Interviewer: The target is a phage tail protein from a Caulobacteraceae bacterium: MNLASKILAIKLKEETMSVPEWDAIIGIREMNVEQRLRFAEDAKKWPAVAMVRLLITCAFDPETGKPLFEQAHHDSLLQQPGAVVDRIVTEICRISGLGTAESEAAEKN

The starting nanobody, numbered sequentially along its chain, is: QVQLQESGGGLVQPGGSLRLSCAASGSSISGYVMGWYRQPPGKQREWVATIFFGRLRLYADSVKGRFAISRDNAKNTVYLQMNDLKPEDTAVYYCNADKGYSQSWGQGTQVTVSS

A model of the two together, with the target as the first chain:
């Protein structure tokens, strides 16, 4: 296997996380280049939609390895509690090296 | 329908600071993804920063490290702290509330950075 083939075989980062509000442990996966570009463009114009699309793209069922959500769930996911979805998206962005989850307490006045 | 009103703009010297406020009425901002956009003279409106429901905040590359977005749901207000201001930051700044495919915009507040 040449160096390029070895590099391109490297898997995207994956983690699991607990979502107590859903009584579930879910998988989250790092964005690839195409997914990062799409998220960046969506977030500039339609950030709530960008959040849901990222969840559909990067959340998976850890038992099966398959996507947890599908495009058909898009509108239903927009109705989920924003804080729960936000926490999951924050973790996806963290493992992708995109955006920062900073403490917000000091900025409230 | 949420209504948004920006304030805190003005004239400032390069290197200075301003804090913009966006007061919301009609609905709680707790259900919205909130953002700041700006329109420089003679240019299209461009994205500046977004704050989601909790800790996640995103910034345009041109303002990272200088600007900080925050929200206070109890006061129904979003803020943009702008530090180390530069002439290219001169623009009308708009607050945005986003809820899926429904968005509301404020009237804008002028920020002018000039020596």
């Amino acid at each position: 296997m040449n160096l390029a083939s070895k590099i391109l075989a490297i898997k995207l980062k994956e983690e699991t996380m607990s979502v107590p509000e859903w009584d579930a442990i879910i998988g989250i996966r790092e964005m690839n280049v195409e997914q990062r570009l799409r998220f960046a463009e969506d977030a500039k114009k339609w950030p709530a939609v960008a959040m849901v699309r990222l969840l559909i793209t990067c959340a998976f069922d850890p038992e099966t390895g398959k996507p947890l959500f599908e495009q058909a769930h898009h509108d239903s996911l927009l109705q989920q509690p924003g804080a729960v979805v936000d926490r999951i998206v924050t973790e996806i962005c963290r493992i992708s090296g995109l955006g920062t989850a900073e403490s917000e307490a000091a900025e409230k006045n | 329908q949420v209504q948004l009103q920006e304030s805190g703009g003005g004239l400032v010297q390069p290197g200075g600071s301003l804090r913009l406020s966006c007061a919301a009425s009609g609905s709680s901002i707790s259900g919205y993804v909130m953002g700041w956009y700006r329109q420089p003279p003679g240019k299209q409106r461009e994205w500046v920063a977004t704050i989601f429901f909790g800790r996640l905040r995103l910034y345009a590359d041109s303002v990272k490290g200088r600007f900080a977005i925050s929200r206070d749901n109890a006061k129904n207000t979003v803020y943009l702290q702008m530090n180390d201001l530069k002439p290219e930051d001169t623009a009308v700044y708009y607050c945005n509330a986003d809820k899926g495919y429904s968005q509301s915009w404020g009237q804008g507040t002028q920020v002018t950075v000039s020596s």

Designer: Every structure and every effect of a sequence change here is computed, not measured.

Interviewer: Would F53Y with G54Q tighten or loosen the grip on the target?

Designer: Tighten it, the prediction says, so this becomes the parent. In the binder's CDR2, Tyr53 lies against the target's Met51, Gly82 and Asp86, just as phenylalanine does. Both swapped positions keep their backbone hydrogen bonds to Asp86. Gln54 adds contact with the target's Ala83, and the binder's Tyr101 reaches the target's Leu78. That extra contact may explain the gain.

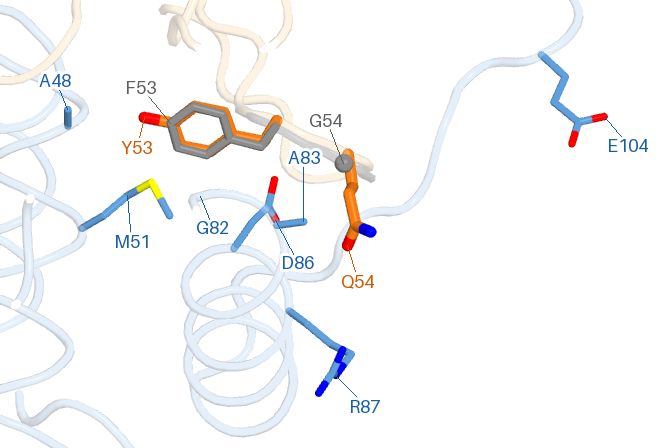
F53Y and G54Q near the target's Met51, Ala83 and Asp86, with old side chains gray, new ones orange and target residues blue. In every panel, a dashed line is a polar contact in that particular model; some don't hold up in repeat predictions, and the text doesn't count them.

Interviewer: Tell me whether R57L with Q103N leaves binding better or worse than the parent's.

Designer: Worse, as modelled. In CDR2, Arg57 only grazes the target's Glu107, while leucine settles against its Glu102 and Ala106. In CDR3, Asn103 still touches the target's Trp46 but loses glutamine's hydrogen bond to the Lys45 backbone. Asparagine, one carbon shorter, may not reach.

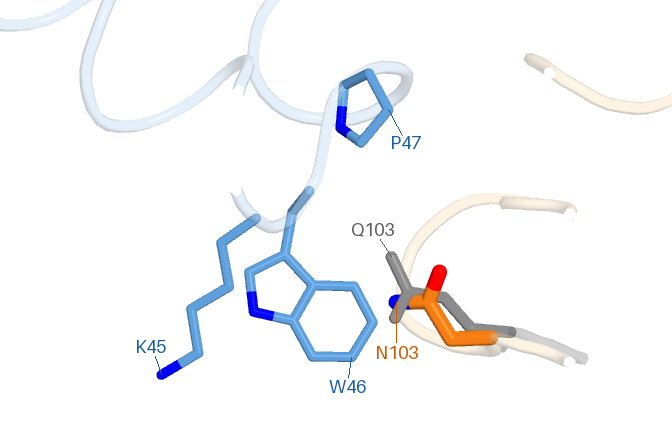
Q103N beside the target's Lys45, Trp46 and Pro47.

Interviewer: I'm thinking about R57K with G100M. Worth it?

Designer: Probably not; binding is predicted to fall. Yet Lys57 forms a salt bridge with the target's Glu107, Met100 in CDR3 rests on the target's Leu78, which glycine only brushes, and the binder's Tyr101 gains contact with the target's Trp46. These contacts don't explain the decline.

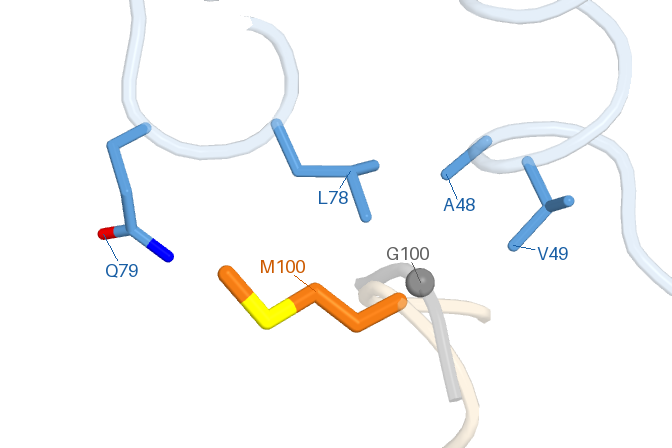
G100M near the target's Ala48, Val49 and Leu78.

Interviewer: Would F52V with Q54W hurt how the binder sticks?

Designer: Yes, it's predicted to hurt badly, with no reliable bound arrangement. In the parent's CDR2, Phe52 covers the target's Pro47 and Met51, and Gln54 sits by its Ala83 and Asp86. A branched valine or a bulky tryptophan could each disturb that loop.

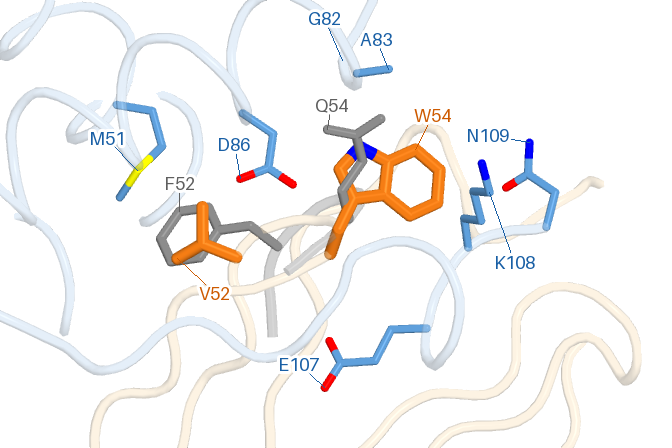
Q54W and F52V near the target's Met51, Ala83 and Asp86.

Interviewer: How's binding affected by Y53R with D98G?

Designer: Very negatively, in a prediction that leaves the binder's placement uncertain. The parent's Tyr53 lies on the target's Met51 and Gly82, while Asp98 in CDR3 touches the target's Trp46 and Pro47 and hydrogen-bonds to its Ala48 backbone. Glycine has no side chain for that job, and arginine's charge may suit the methionine poorly.

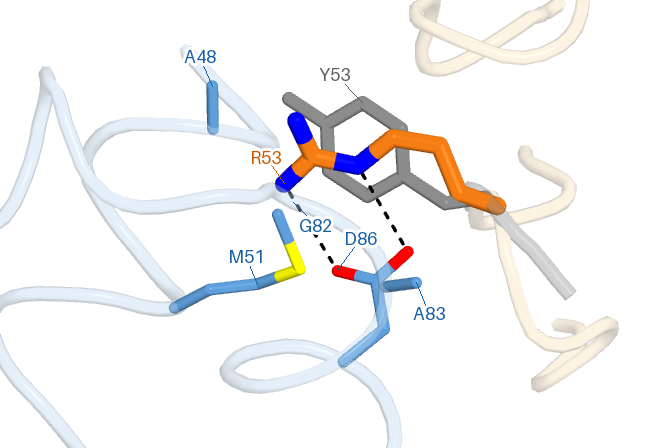
Y53R near the target's Met51, Gly82 and Asp86.

Interviewer: Would L56Y with R57F tighten or loosen the grip?

Designer: Loosen it greatly, by prediction. Position 56 trades the target's Cys93 for its Leu98, and Phe57 finds no lasting partner. The binder also loses Tyr53's backbone bond to the target's Asp86 and Leu58's contact with the target's Phe39. Two adjacent rings may push CDR2 out of place.

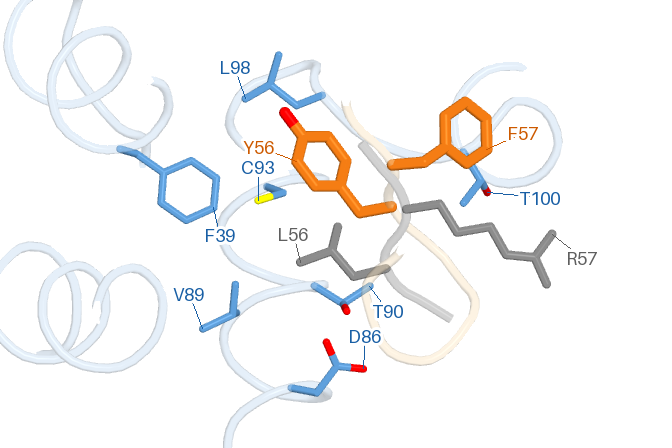
L56Y and R57F near the target's Phe39, Asp86, Cys93 and Leu98.

Interviewer: Does F52W with Y53E leave binding better or worse?

Designer: Worse, computationally. Trp52 adds the target's Phe39, Ala43 and Asp86 to phenylalanine's contacts and hydrogen-bonds to its Pro47 backbone. The binder's Leu56 also reaches Phe39, and Gln54 shifts from the target's Ala83 to Arg87. But Glu53 gives up the target's Met51 and Gly82 and puts negative charge beside Asp86, a repulsion that may outweigh the gains.

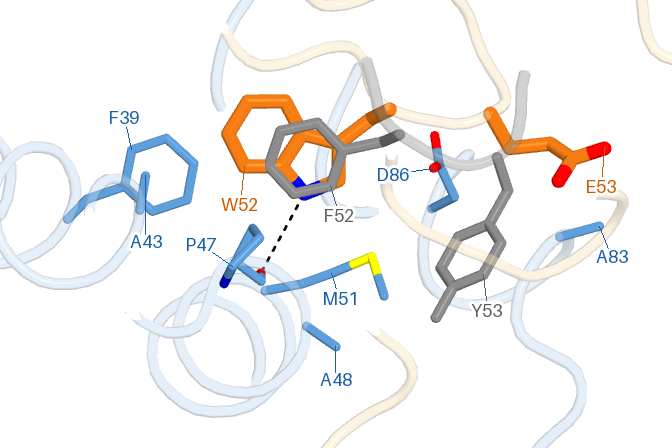
F52W and Y53E near the target's Phe39, Pro47, Met51 and Asp86.

Interviewer: What about Y53Q, R55N and D98N together? Worth it?

Designer: Probably not; weaker binding is expected. Gln53 keeps the target's Gly82 and Asp86 but leaves Met51. Asn55, also in CDR2, loses arginine's faint contacts with the target's Asp86 and Thr100. Asn98 keeps the bond to the target's Ala48 but leaves Trp46, and Gln54 slips off the target's Ala83. These small losses may add up.

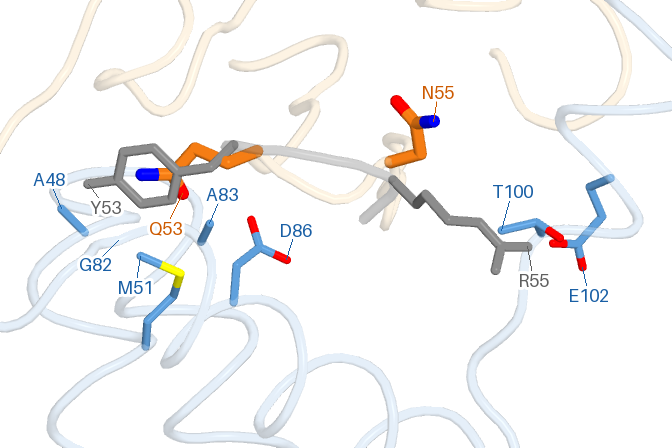
Y53Q and R55N near the target's Met51, Gly82, Asp86 and Thr100.

Interviewer: Would F52G with R57L hurt?

Designer: No, it's predicted to help, and this is the new parent. Gly52 gives up the target's Pro47 and Met51 and only skims Asp86, but the binder's Leu56 now nestles against Met51 and Val89. Removing the ring may make room for it. Leu57 meets the target's Thr100 and Glu102. R57L also appears in a losing variant, so its partner swap seems to matter.

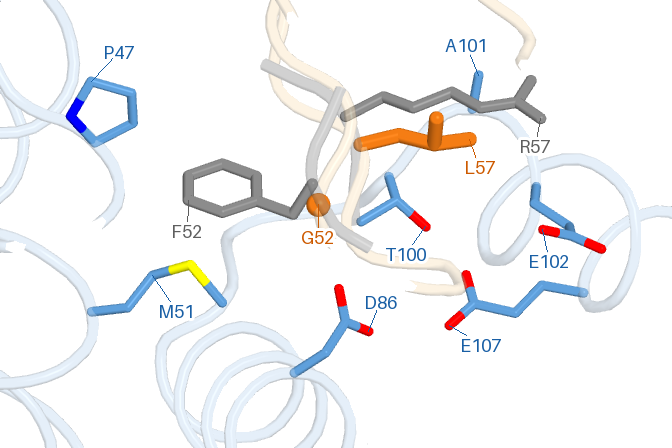
R57L and F52G near the target's Pro47, Met51, Thr100 and Glu102.

Interviewer: How's binding affected by V33L with Q103D?

Designer: Very negatively, as computed, and no trustworthy complex emerges. Val33 in CDR1 sits on the target's Pro47 and Ala48, where leucine may be too long. Aspartate at 103 is shorter than glutamine and lacks the amide that could donate a hydrogen bond to the target's Lys45 backbone.

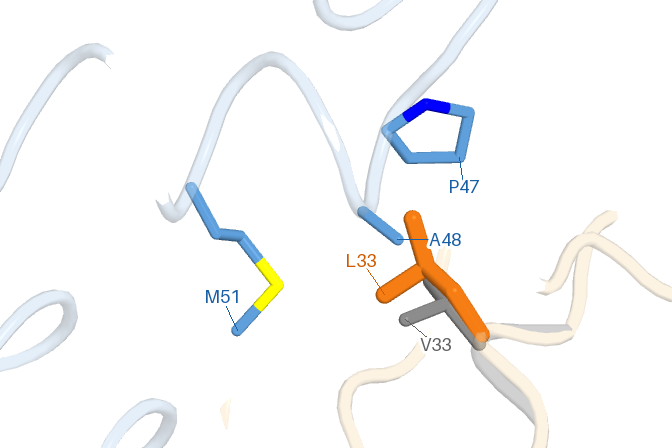
V33L near the target's Pro47, Ala48 and Met51, with the variant laid onto the parent's pose.

Interviewer: Would G52V with G100A tighten or loosen the grip?

Designer: Loosen it sharply, says the prediction, which cannot place the binder with confidence. The parent's Gly52 lightly touches the target's Asp86, and Gly100 its Trp46, Ala48, Val49 and Leu78. Added side chains may restrict the loops' shapes. Both variants with Val52 fare very poorly, though neither isolates it.

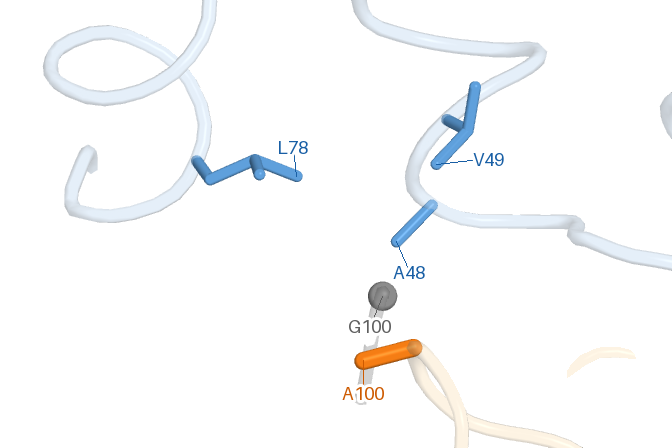
G100A near the target's Ala48, Val49 and Leu78.

Interviewer: Tell me whether G31N, Y53Q and D98N together leave binding better or worse.

Designer: Better, as modelled, so all three carry forward. Asn31 in CDR1 just reaches the target's Gly82, where glycine has no stable contact. Gln53 keeps Gly82 and the backbone bond to Asp86, Asn98 preserves aspartate's contacts with the target's Pro47 and Ala48, and the binder's Leu56 gains a backbone hydrogen bond to the target's Thr90. Gln53 again leaves Met51, but Leu56 now covers it, perhaps explaining the contrast with the earlier Y53Q and D98N variant.

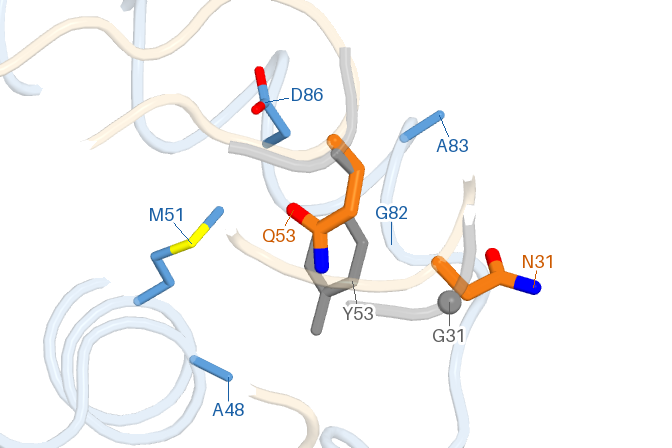
Y53Q and G31N near the target's Met51, Gly82 and Asp86.

Interviewer: Is V33F with Q53L worth it?

Designer: Probably not; predicted binding drops steeply, with no dependable fit. Phenylalanine may crowd the target's Pro47 and Ala48, where Val33 sits, echoing the variant with Leu33. Leu53 replaces a polar side chain beside the target's Gly82 and Asp86, but its share of the loss is unclear.

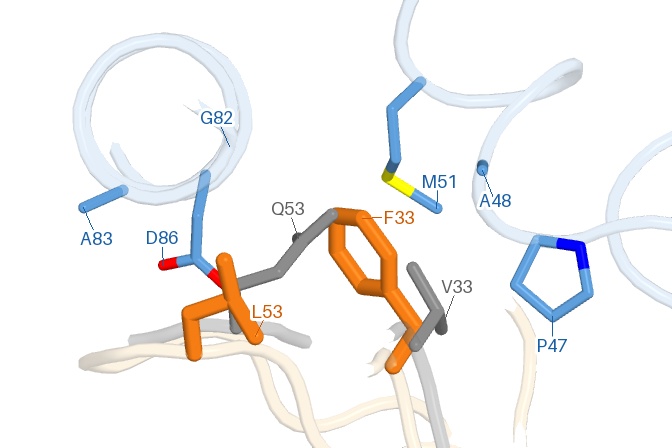
Q53L and V33F near the target's Pro47, Ala48, Gly82 and Asp86.

Interviewer: Would G52E with R55T hurt?

Designer: Yes, severely by prediction, and the bound position is unresolved. Glu52 would bring bulk and negative charge near the target's Asp86, which glycine only skims. In this parent, Arg55 bonds to Asp86 through its backbone and lies along the target's Arg87 and Thr90, a span the shorter threonine may not cover.

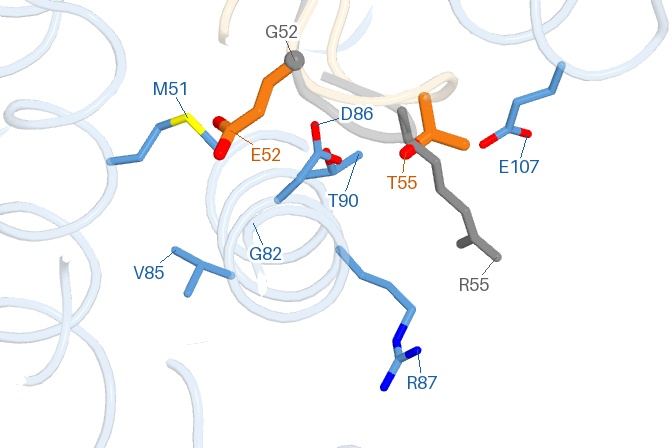
R55T and G52E near the target's Asp86, Arg87 and Thr90, with the variant laid onto the parent's pose.

Interviewer: How's binding affected by K99W with S102W?

Designer: Very negatively, as modelled, with no convincing way to dock. In the parent's CDR3, Lys99 only brushes the target's Ala48, and Ser102 its Trp46. Light contact needn't mean spare room: two tryptophans may clash or reshape the loop.

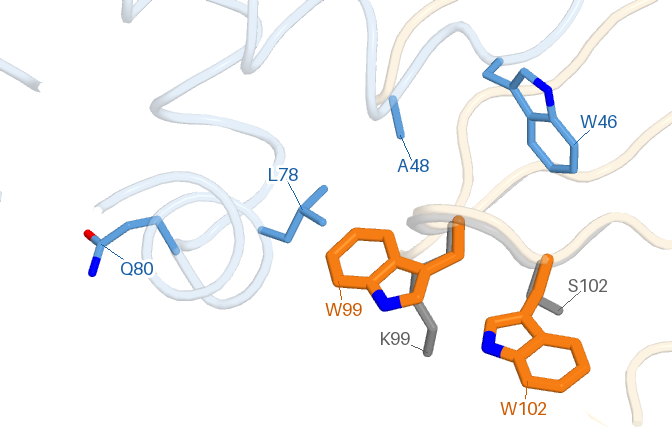
K99W and S102W near the target's Trp46, Ala48 and Leu78.

Interviewer: Would Y59V with Y101F tighten or loosen the grip?

Designer: Loosen it, the prediction says. Val59 in CDR2 loses tyrosine's contact with the target's Glu102. In CDR3, Phe101 still touches the target's Trp46, Val49 and His74, but leaves Leu78 and, lacking a hydroxyl, loses the hydrogen bond to the target's Arg53. Either loss could matter.

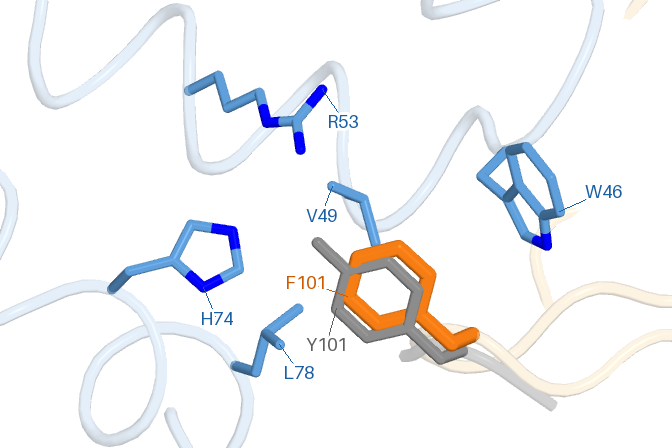
Y101F near the target's Trp46, Val49, Arg53, His74 and Leu78.

Interviewer: Do R55T, Y101F and S102G together leave binding better or worse?

Designer: Worse, computationally. Thr55 leaves the target's Arg87 but adds hydrogen bonds to Asp86 and Thr90. Gly102 loses serine's slight touch on the target's Trp46, which the binder's Asn98 now contacts. Phe101 keeps only the target's Trp46 and Val49. The missing bond to the target's Arg53 is again a suspect, even with Tyr59 intact.

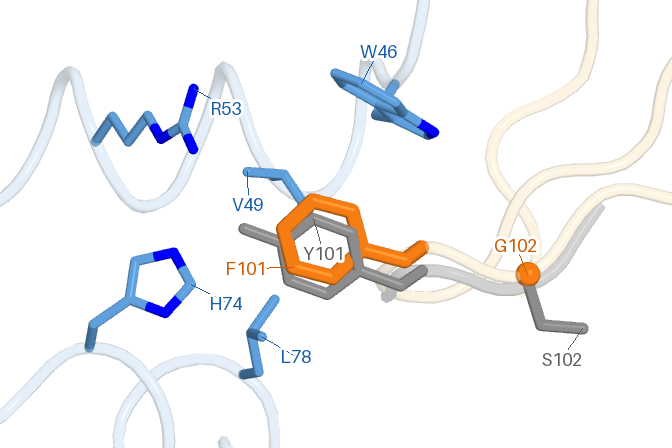
Y101F and S102G near the target's Trp46, Val49, Arg53 and His74.

Interviewer: And L57Y, Y59F and Y101L together? Worth it?

Designer: Probably not; binding is predicted to fall. Position 57 trades a faint contact with the target's Glu102 for equally faint ones with Ser103 and Glu107, and Phe59 lets go of Glu102. Leu101 merely grazes the target's Trp46 and Val49, suggesting that greasiness alone cannot replace tyrosine's ring and hydroxyl.

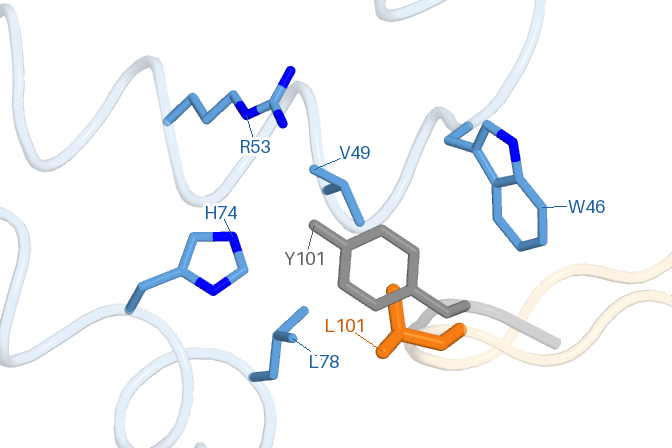
Y101L near the target's Trp46, Val49, Arg53, His74 and Leu78.

Interviewer: Which design comes out best?

Designer: The current parent, with G31N, F52G, F53Q, G54Q, R57L and D98N relative to the start. It has a confidently modelled interface and far better predicted binding: QVQLQESGGGLVQPGGSLRLSCAASGSSISNYVMGWYRQPPGKQREWVATIGQQRLLLYADSVKGRFAISRDNAKNTVYLQMNDLKPEDTAVYYCNANKGYSQSWGQGTQVTVSS

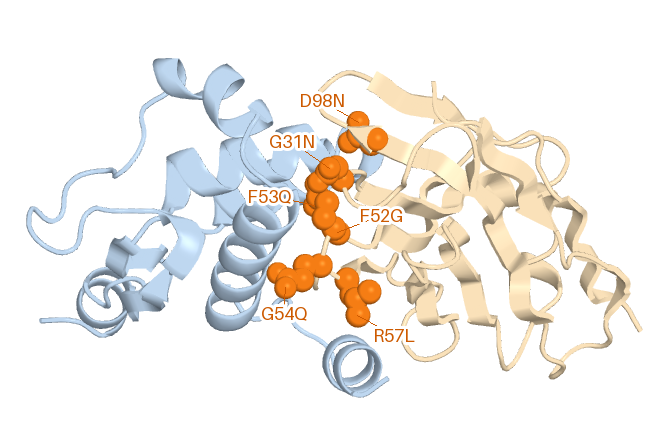
The whole final complex, target pale blue and binder pale orange, with side chains that differ from the start as orange spheres.

Interviewer: So what does this target want from a binder?

Designer: The predictions favor covering two main patches, though swaps always come in groups, so individual preferences are inferences. At the target's Lys44 to Ala48, they favor compact Val33 and Thr50 against Pro47, framework Tyr37 and Trp47 against Lys44, and polar Asn98 and Gln103 bonding to the target's backbone. Beside them, the binder's Tyr101 offers a ring for the target's Trp46, Val49, His74 and Leu78, and a hydroxyl for its Arg53.

At the target's Gly82 to Thr90, they favor backbone hydrogen bonds from binder positions 53 to 56 to Asp86, with neutral glutamines at 53 and 54 and a long arginine at 55. Gly52 seems to let Leu56 cover the target's Met51 and Val89, while the binder's Leu58 meets the target's Phe39 and Tyr59 meets its Glu102.

The predictions argue against acidic side chains near the target's Asp86 and, in the binder, against enlarging Val33 or Gly100, valine at 52, shortening Gln103, replacing Tyr101, and paired bulky rings at 56 and 57 or 99 and 102.